# Fitting an antibody to gacHH

This site on gacHH, a Rho GTPase-activating protein from Dictyostelium discoideum, poses a mixed chemical problem. Oily helical side chains lie among lysines, arginines and asparagines, so a binder must cover nonpolar surface while compensating polar groups for the water they lose.

Target sequence: SNKESLPFRRDVIEKVINHLRENSLDTEGIFRLSGNMESVRGIVKSFAHGEPNLSFEVHNISNALKHYLRSLDPPLIPYEFFLMLLDARKNEDAETIRNIFWKIPSDNRVVLTLLVDLMVKISENSNVNKMNSKNLSIVFGPTILKPRTPTLDRMALMTETQLQCGIIQTFIEDFHYIF

Starting antibody Fv: VH: EVQLVESGGDLVQPGGSLRLSCAASGFTFSTYWMHWVRQAPGKGLEWVSFISDDSSVIYYADSVKGRFTISRDNAKKSLYLQMTSLRAEDTAVYYCARDEWEYFDLWGQGTLVTVSS VL: EIVMTQSPATLSVSPGERATLSCRASQSVRSDLAWYQQKPGQAPRRLIYGASTRATGIPARFSGSGSGTEFTLTISSLQSEDFAIYYCQQYYDWPPTFGGGTKVEIK

Backbone model:
């Protein structure tokens, strides 16, 4: 397993997403700009212990969520769905992406829905916060969706990463169809 | 102050290889997404490649896929473009450019790559 | 990929007059459009982003308008330093693409 892997805590992620929904929609560069690394580390630790500490500047909270999601093993979208989603994206098949989404375990589906809904709301305010669906997809593609065994082929890795970003972009742009 | 400086442009034969460098100063390089953009002599601008701040996301123009490799070293505040299998149509001034919300707010002065027999 | 078409290719204008440059996208790019100025021997300089927002330090005589597929850069009273090539660039989708440029020269 990953030596930094953390447990999936649905209740924690919901609290963090709700906090960001209320506090981040006007924040320039949310999820893209850095936080204070020491603060971010402490916040991630509080998420892992089930007691999220949200008394920090909003960039620290958003970075903590991002790092927490990266540290999940298995990831938010379980490994068995990785190749199916990439293939559906490669074929530009939103109907198949929707069908795959509804096969994801229910706790993961709820969290993913809340997270993508947050991304939709951020992107709808991109004139202010500068984070459109393309920006958000770059941030979250490799964060949420990853292979069980990473390829060593640099060209294949690049293609997989582009498809990962494309899936997130599809989730945001076709939210109401897929979710 | 805030600047990007490209280097490594040279005259090279078709099929050859060349490595371009871009040195950043005056800003926090490790938090910015970066691009290469080129301009053939007397021609317009053509986007070449993108790399995210942590190198996790990379894109290439179709014209250079499989031949060019973008990379960065955040500790050295440097961006790179490794070029192989060079063709005459790769002749251009190559700019590194800083991504600010997907448009380019800071450009280097460019380095000339000439691919000729 | 999204094709950006600029017209005219060359625009001859007398100093003090208005210059109007057009940029058309092959599909909607919403307002994700930037304009750049490039003088001989120099790197491009960003003028406008978001179709209509002037970058810091850009004189008020430069204005951008449009959305979707049709965009315009207007220089309201052309100065001697404004004779240059102007490029539009969409950043809505991959790959980012530029128009072919409009050269603004002295009539």
């Amino acid at each position: 397993s990953n030596k930094e892997s953390l447990p999936f805590r649905r209740d924690v992620i919901e609290k963090v997403i709700n906090h960001l929904r209320e506090n981040s929609l006007d924040t320039e560069g949310i999820f893209r700009l850095s936080g204070n690394m020491e603060s971010v580390r402490g916040i991630v630790k509080s998420f892992a212990h089930g007691e999220p500490n949200l008394s920090f500047e909003v960039h620290n909270i958003s970075n903590a969520l991002k790092h927490y999601l990266r540290s999940l093993d298995p990831p938010l979208i379980p490994y068995e769905f990785f190749l199916m989603l990439l293939d559906a994206r490669k074929n530009e098949d939103a109907e198949t992406i929707r069908n795959i989404f509804w096969k994801i375990p229910s706790d993961n589906r709820v969290v993913l829905t809340l997270l993508v809904d947050l991304m939709v709301k951020i992107s709808e305010n991109s004139n202010v916060n500068k984070m459109n669906s393309k920006n958000l997809s770059i941030v979250f593609g490799p964060t949420i969706l990853k292979p069980r065994t990473p390829t060593l082929d640099r060209m294949a890795l690049m293609t997989e990463t582009q498809l990962q970003c494309g899936i997130i972009q599809t989730f945001i742009e076709d939210f109401h169809y897929i979710f | 102050e805030v600047q990007l400086v490209e280097s490594g442009g040279d005259l090279v034969q078709p099929g050859g290889s060349l490595r371009l460098s871009c040195a950043a100063s005056g800003f926090t390089f490790s938090t910015y997404w970066m691009h290469w953009v080129r301009q053939a002599p007397g021609k317009g601008l053509e986007w070449v490649s993108f790399i995210s701040d942590d190198s996790s996301v990379i894109y290439y123009a179709d014209s250079v896929k499989g031949r060019f490799t973008i990379s960065r070293d955040n500790a050295k505040k440097s961006l790179y473009l490794q070029m192989t299998s060079l063709r005459a149509e790769d002749t251009a001034v190559y700019y590194c450019a800083r991504d600010e919300w997907e448009y380019f707010d800071l450009w280097g002065q460019g380095t000339l790559v000439t691919v000729s027999s | 990929e999204i094709v950006m078409t600029q017209s005219p290719a060359t625009l001859s204008v007398s100093p003090g007059e208005r210059a109007t440059l057009s940029c058309r996208a092959s599909q909607s790019v919403r307002s994700d459009l930037a304009w750049y100025q490039q003088k001989p021997g120099q790197a491009p300089r960003r003028l406008i982003y978001g179709a209509s927002t002037r970058a810091t330090g850009i004189p008020a005589r430069f204005s951008g308008s449009g959305s979707g597929t049709e965009f315009t850069l207007t220089i309201s009273s052309l100065q001697s330093e404004d004779f240059a090539i102007y490029y539009c660039q969409q950043y809505y989708d991959w790959p980012p693409t530029f128009g072919g440029g409009t050269k603004v020269e002295i009539k």

All structures and binding effects here are computed, not measured. H: and L: mark the antibody's heavy and light chains, unprefixed residues belong to the target, and numbering runs sequentially along each chain. Each mutant is built on the incumbent, the best design so far.

## 1. A larger ring

What happens with H:His35 to Asn, L:Arg30 to Lys and L:Tyr91 to Trp? Only the tyrosine, in CDR-L3, has a steady contact, a backbone hydrogen bond to Lys134.

Result: The mutant comes out slightly behind in the prediction. The tryptophan rests against Lys134 without that bond, and H:Glu102 loses its bond to the Asn135 backbone. These losses may outweigh the added packing.

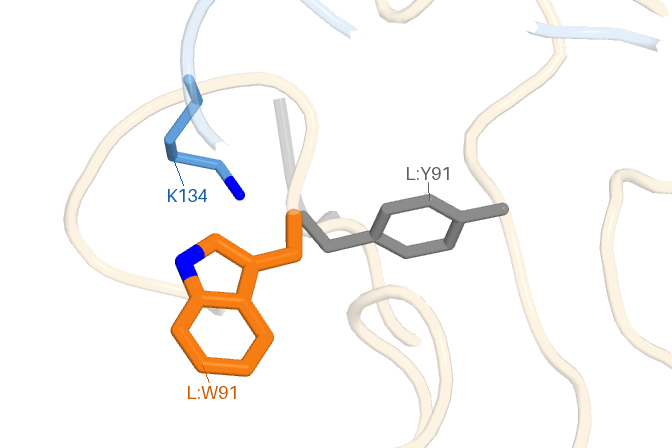
L:Tyr91 to Trp beside Lys134, with the old side chain gray, the new one orange and the target blue. Throughout, dashed lines are the polar contacts of just the one model drawn; the text goes by what most predictions agree on, which may be fewer bonds.

## 2. Smaller side chains

Does it help to combine H:His35 to Asn in CDR-H1 with H:Asp54 to Ser and H:Ser55 to Gly in CDR-H2? None of the three steadily touches the target.

Result: Predicted binding is essentially unchanged, and the incumbent stays. The replacements find no partners either, which probably explains the tie.

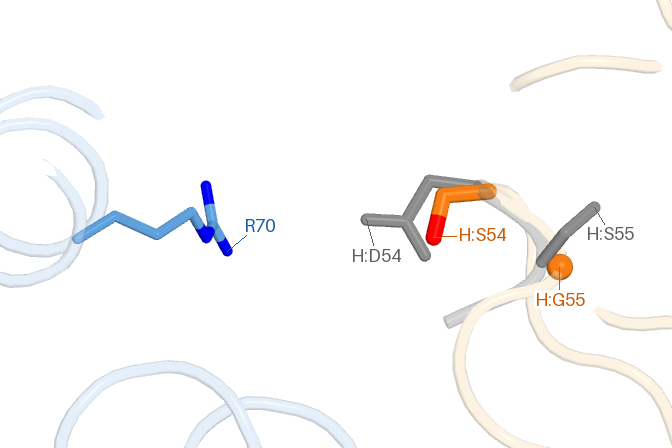
H:Asp54 to Ser and H:Ser55 to Gly, shown with Arg70.

## 3. A shorter acid

How about H:Thr31 to Asn, H:Arg98 to Lys and H:Glu102 to Asp? The threonine grazes Ser34, and the arginine has no steady contact. The CDR-H3 glutamate hydrogen-bonds to Asn132 and Asn135 and lies against Lys134.

Result: The prediction is about level, so nothing carries forward. H:Asn31 bonds to Ser34, while H:Asp102 keeps both asparagine partners and forms a salt bridge with Arg32. Losing the glutamate's packing may offset these gains.

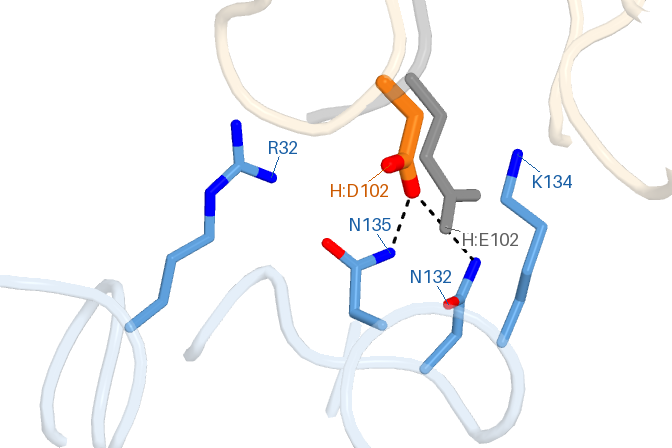
H:Glu102 to Asp among Arg32, Asn132, Lys134 and Asn135.

## 4. Both chains around Lys134

What if H:Glu102 to Asp and L:Tyr91 to Trp join H:Gly66 to Asp and L:Ala34 to His? The glutamate and tyrosine both contact Lys134, the framework glycine brushes Met155, and the alanine has no steady partner.

Result: This mutant is predicted to improve binding and becomes the incumbent. H:Asp102 forms a salt bridge with Lys134 while bonding to Asn132 and Asn135. L:Trp91 keeps the backbone bond and covers Lys134 and Ile138, and H:Trp101 gains a hydrogen bond to Glu28. The other two swaps add no contacts. Acid and ring may cooperate around the lysine's charged tip and oily stem, though no swap is isolated.

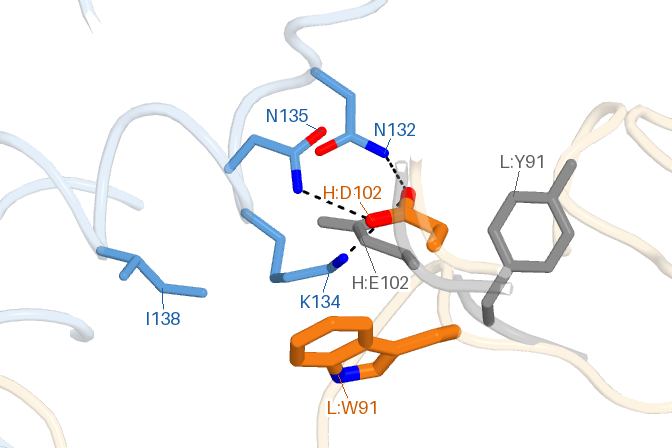
H:Glu102 to Asp and L:Tyr91 to Trp with Asn132, Lys134, Asn135 and Ile138.

## 5. A charge in CDR-L2

What does L:Gly50 to Asp do at a position with no steady target contact?

Result: By the model, binding is about as likely as before, and the swap is left out. The aspartate pairs with Lys130, but H:Trp33 slips off Asn135 and H:Val57 off Thr161. The salt bridge may only just repay those losses and the cost of shedding water.

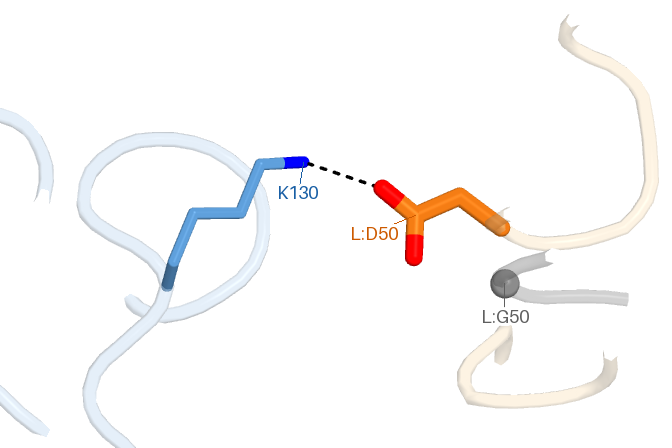
L:Gly50 to Asp next to Lys130.

## 6. One base for another

Does H:Arg98 to Lys matter on its own? This CDR-H3 arginine makes no lasting contact with the target.

Result: The swap is predicted to impair binding and is dropped. The lysine has no partner either, yet H:Trp101 loses Glu28 and H:Val57 loses Cys165, while H:Trp33 and H:Tyr59 gain contacts. The effect is presumably indirect, perhaps through loop shape.

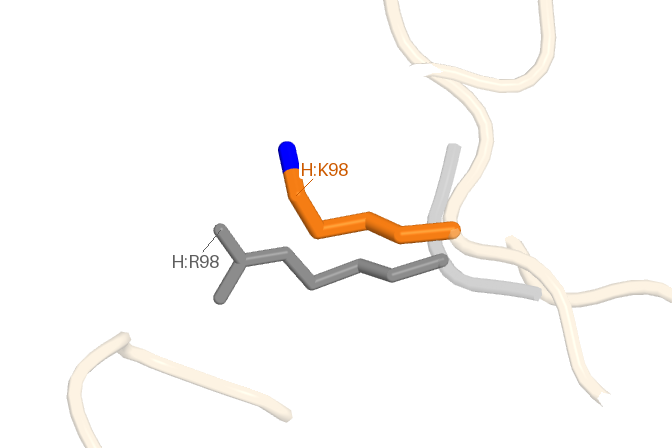
H:Arg98 to Lys, with no target residue near enough to draw.

## 7. From ring to small alcohol

What follows from H:Tyr59 to Ser in CDR-H2? The tyrosine leans on Gln162 and hydrogen-bonds to its backbone.

Result: The mutant is less likely to bind, by the model, so tyrosine stays. Serine still bonds to Gln162, but the packing disappears, as does the bond from H:Trp101 to Glu28. Despite new contacts elsewhere, a hydroxyl alone seems a poor substitute for the ring.

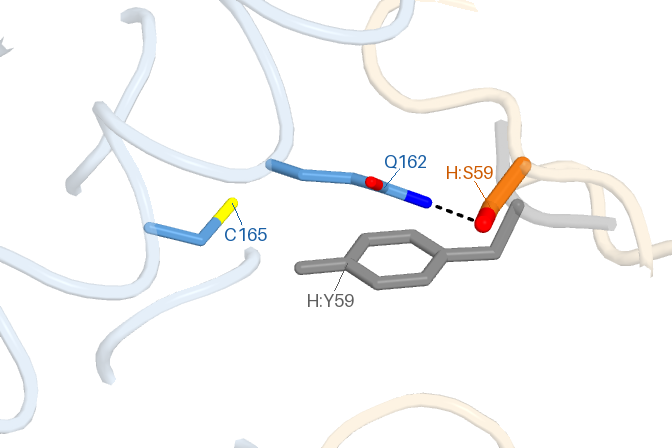
H:Tyr59 to Ser near Gln162 and Cys165.

## 8. Two acids

How does L:Gly50 to Asp fare alongside H:Asp53 to Glu in CDR-H2? Neither existing residue steadily engages the target.

Result: The prediction shows roughly a tie, and the incumbent holds. The Lys130 salt bridge returns, while H:Glu53 finds no partner. Two backbone hydrogen bonds appear elsewhere, but L:Asp93 approaches Glu173, and repulsion may cancel some benefit.

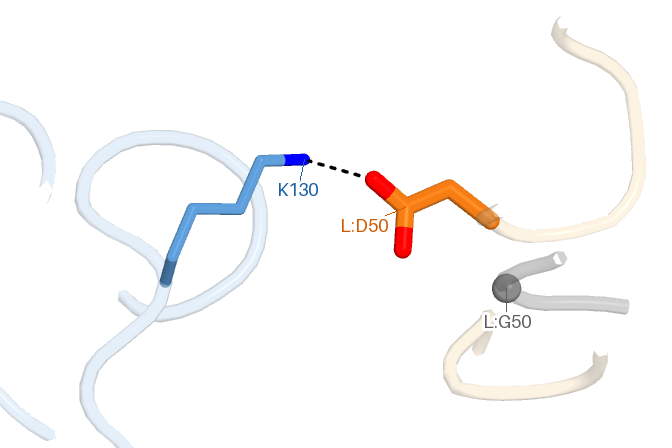
L:Gly50 to Asp, shown with Lys130.

## 9. Swaps in three loops

What about H:Thr31 to Asn, H:Leu106 to Ile and L:Gly50 to Asp together? Only the CDR-H1 threonine reaches the target, skimming Ser34.

Result: The mutant comes out slightly ahead in the prediction, and all three swaps carry forward. H:Asn31 bonds to Ser34 and L:Asp50 pairs with Lys130, although H:Trp101 loses its Glu28 bond. H:Ile106 makes no steady contact. Both new polar contacts also appear in tied mutants, so small effects may be adding up.

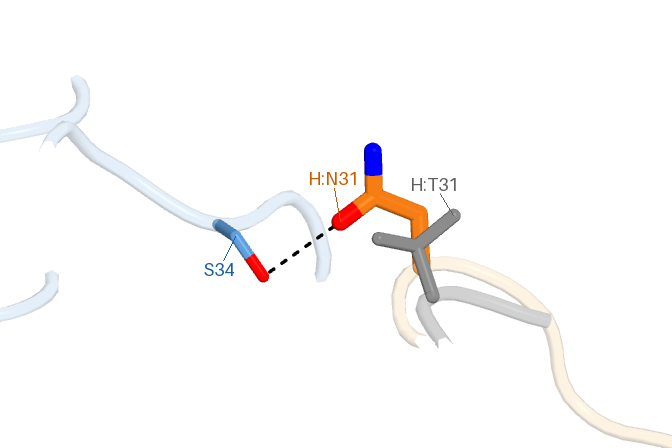
H:Thr31 to Asn beside Ser34.

## 10. Acids near Arg32

How does the site respond to H:Trp33 to Asp and H:Trp101 to Glu? The first ring covers Arg32, Asn135 and Ile138. The second spans Glu28, Gly29, Arg32, Leu33 and Lys130.

Result: The pair falls far behind in the prediction and is discarded. H:Asp33 scarcely reaches Ile138, H:Glu101 retains only Lys130, and H:Asp99 loses its salt bridge to Arg32. Neither new acid pairs with that arginine, which apparently benefits more from broad rings around it.

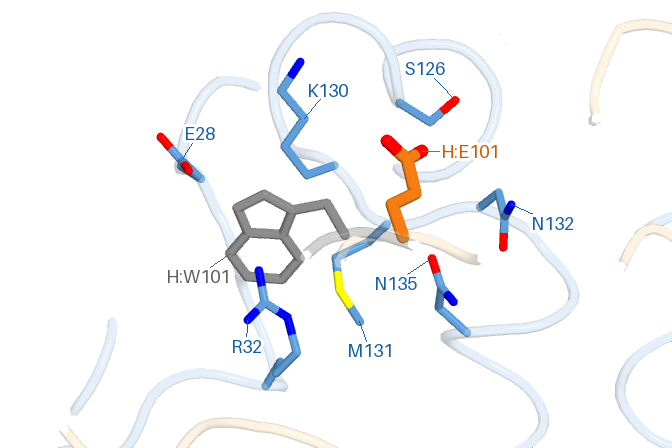
H:Trp101 to Glu amid target residues including Glu28, Arg32 and Lys130.

## 11. Three amides and a tyrosine

What comes of H:Trp33 to Gln, H:Ser56 to Tyr, H:Asp102 to Gln and L:Trp94 to Gln? Both tryptophans touch Ile138, the serine meets Pro142, and the aspartate holds Lys134 and Asn135.

Result: These swaps are predicted to impair binding, and none is kept. H:Gln33 retains only Arg32, L:Gln94 shifts to Gln162, and H:Tyr56 lies against Arg70. Neutral H:Gln102 bonds to Asn132 but cannot form the Lys134 salt bridge, and the Lys130 bridge also vanishes. Reduced cover on Ile138 and lost charge pairs are both plausible causes.

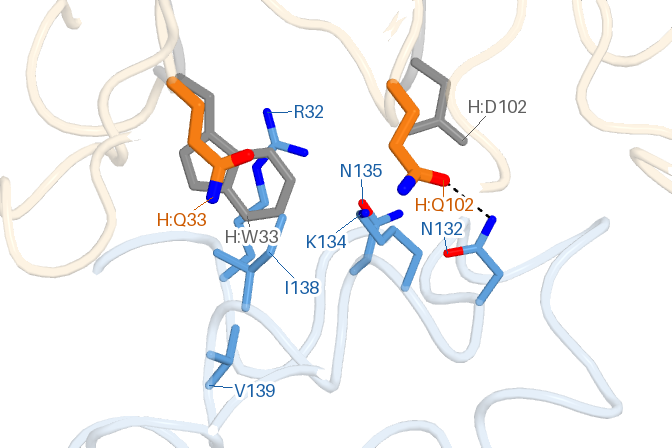
H:Asp102 to Gln and H:Trp33 to Gln around Arg32, Lys134, Asn135 and Ile138.

## 12. Beside the contact residues

What changes with H:Ser52 to Thr, H:Arg98 to Lys, H:Glu100 to Lys and H:Tyr103 to Ala? The serine grazes Ile138, and the three CDR-H3 residues lack steady contacts.

Result: The mutant is more likely to bind, by the model, and takes over as incumbent. The swapped residues gain no contacts, but H:Trp101 regains its Glu28 bond and L:Asp32 bonds to Asn132. Replacing H:Glu100 might ease repulsion from Glu28, or the loop may settle differently. Since H:Arg98 to Lys loses alone, its context probably matters.

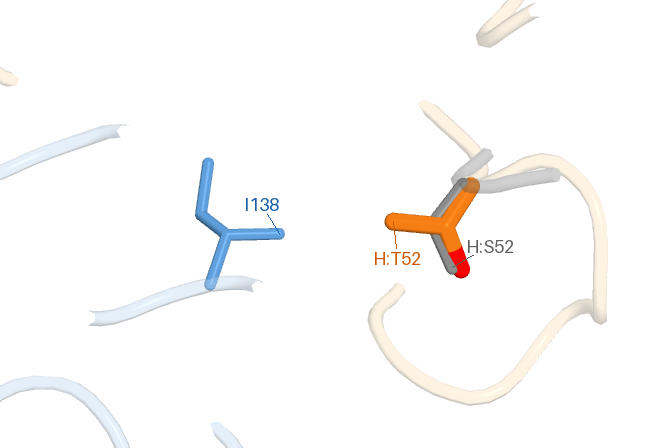
H:Ser52 to Thr near Ile138.

## 13. An acid in CDR-L3

Would L:Trp91 to Glu suit the neighboring lysine? The tryptophan lies across Lys134 and Ile138, with a backbone bond to the former.

Result: The mutant probably comes out behind in the prediction, and the incumbent remains. Glutamate keeps the backbone bond but loses the packing and forms no salt bridge, while H:Asp102 loses its own bridge to Lys134. Nonpolar surface seems more useful here than another charge.

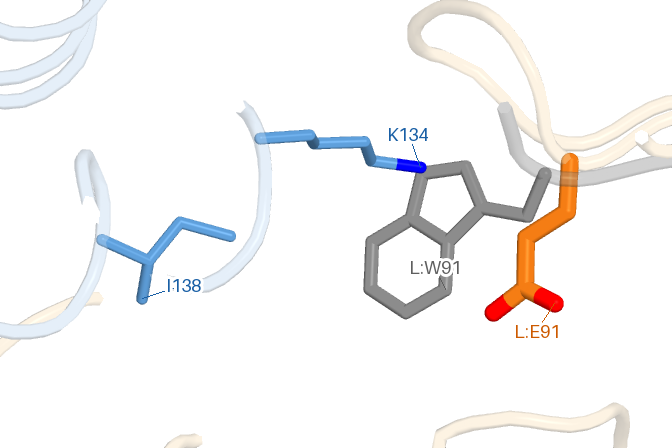
L:Trp91 to Glu with Lys134 and Ile138.

## 14. Two reversions and a histidine

Where do H:Asn31 to Thr, H:Thr52 to Ser and L:Asp32 to His lead? The asparagine bonds to Ser34, the threonine brushes Ile138, and the CDR-L1 aspartate bonds to Asn132.

Result: By the model, this mutant is less likely to bind, and it is set aside. Both hydrogen bonds fade to glancing contacts, with L:His32 just reaching Ser126, Asn127 and Asn132. Those losses may explain the decline, despite new bonds elsewhere.

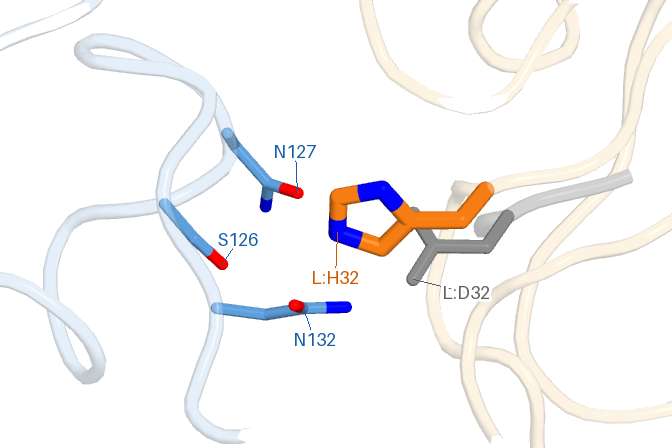
L:Asp32 to His near Ser126, Asn127 and Asn132.

## What this target wants

The best design is mutant 12, which also carries the swaps of mutants 4 and 9. It comes out far ahead of the start in the prediction, with a confidently modelled interface.

Final sequence: VH: EVQLVESGGDLVQPGGSLRLSCAASGFTFSNYWMHWVRQAPGKGLEWVSFITDDSSVIYYADSVKDRFTISRDNAKKSLYLQMTSLRAEDTAVYYCAKDKWDAFDIWGQGTLVTVSS VL: EIVMTQSPATLSVSPGERATLSCRASQSVRSDLHWYQQKPGQAPRRLIYDASTRATGIPARFSGSGSGTEFTLTISSLQSEDFAIYYCQQWYDWPPTFGGGTKVEIK

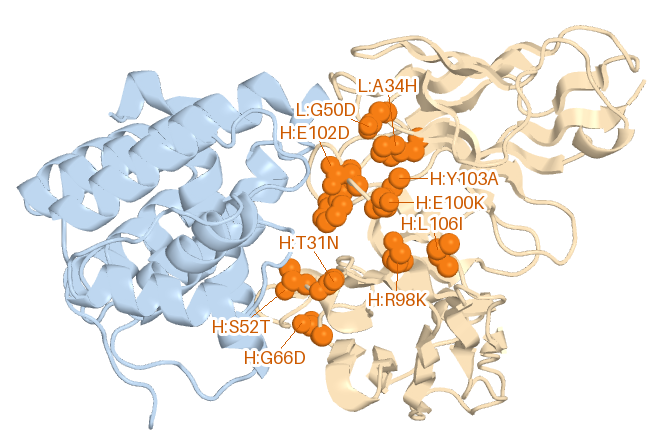
The final complex, with the target pale blue, the binder pale orange and side chains changed from the start as orange spheres.

The predictions favor an aromatic core: H:Trp33 and H:Trp101 around Arg32, H:Tyr59 against Gln162, and H:Phe50, L:Trp91 and L:Trp94 over Ile138. H:Val57 adds a small nonpolar contact with Ile138 and Pro142, though neither it nor H:Phe50 is varied here.

Around that core, they favor short polar partners: H:Asp99 for Arg32, H:Asp102 for Lys134 and Asn135, L:Asp32 for Asn132, and H:Asn31 for Ser34. Most of this evidence comes from combined swaps, and the bridge from L:Asp50 to Lys130 brings no predicted gain alone.

By the model, the main thing to avoid is trading a well-packed ring for a small or charged side chain, even beside an opposite charge. Conservative swaps in CDR-H3 also deserve care, since a residue with no steady target contact can still shift predicted binding.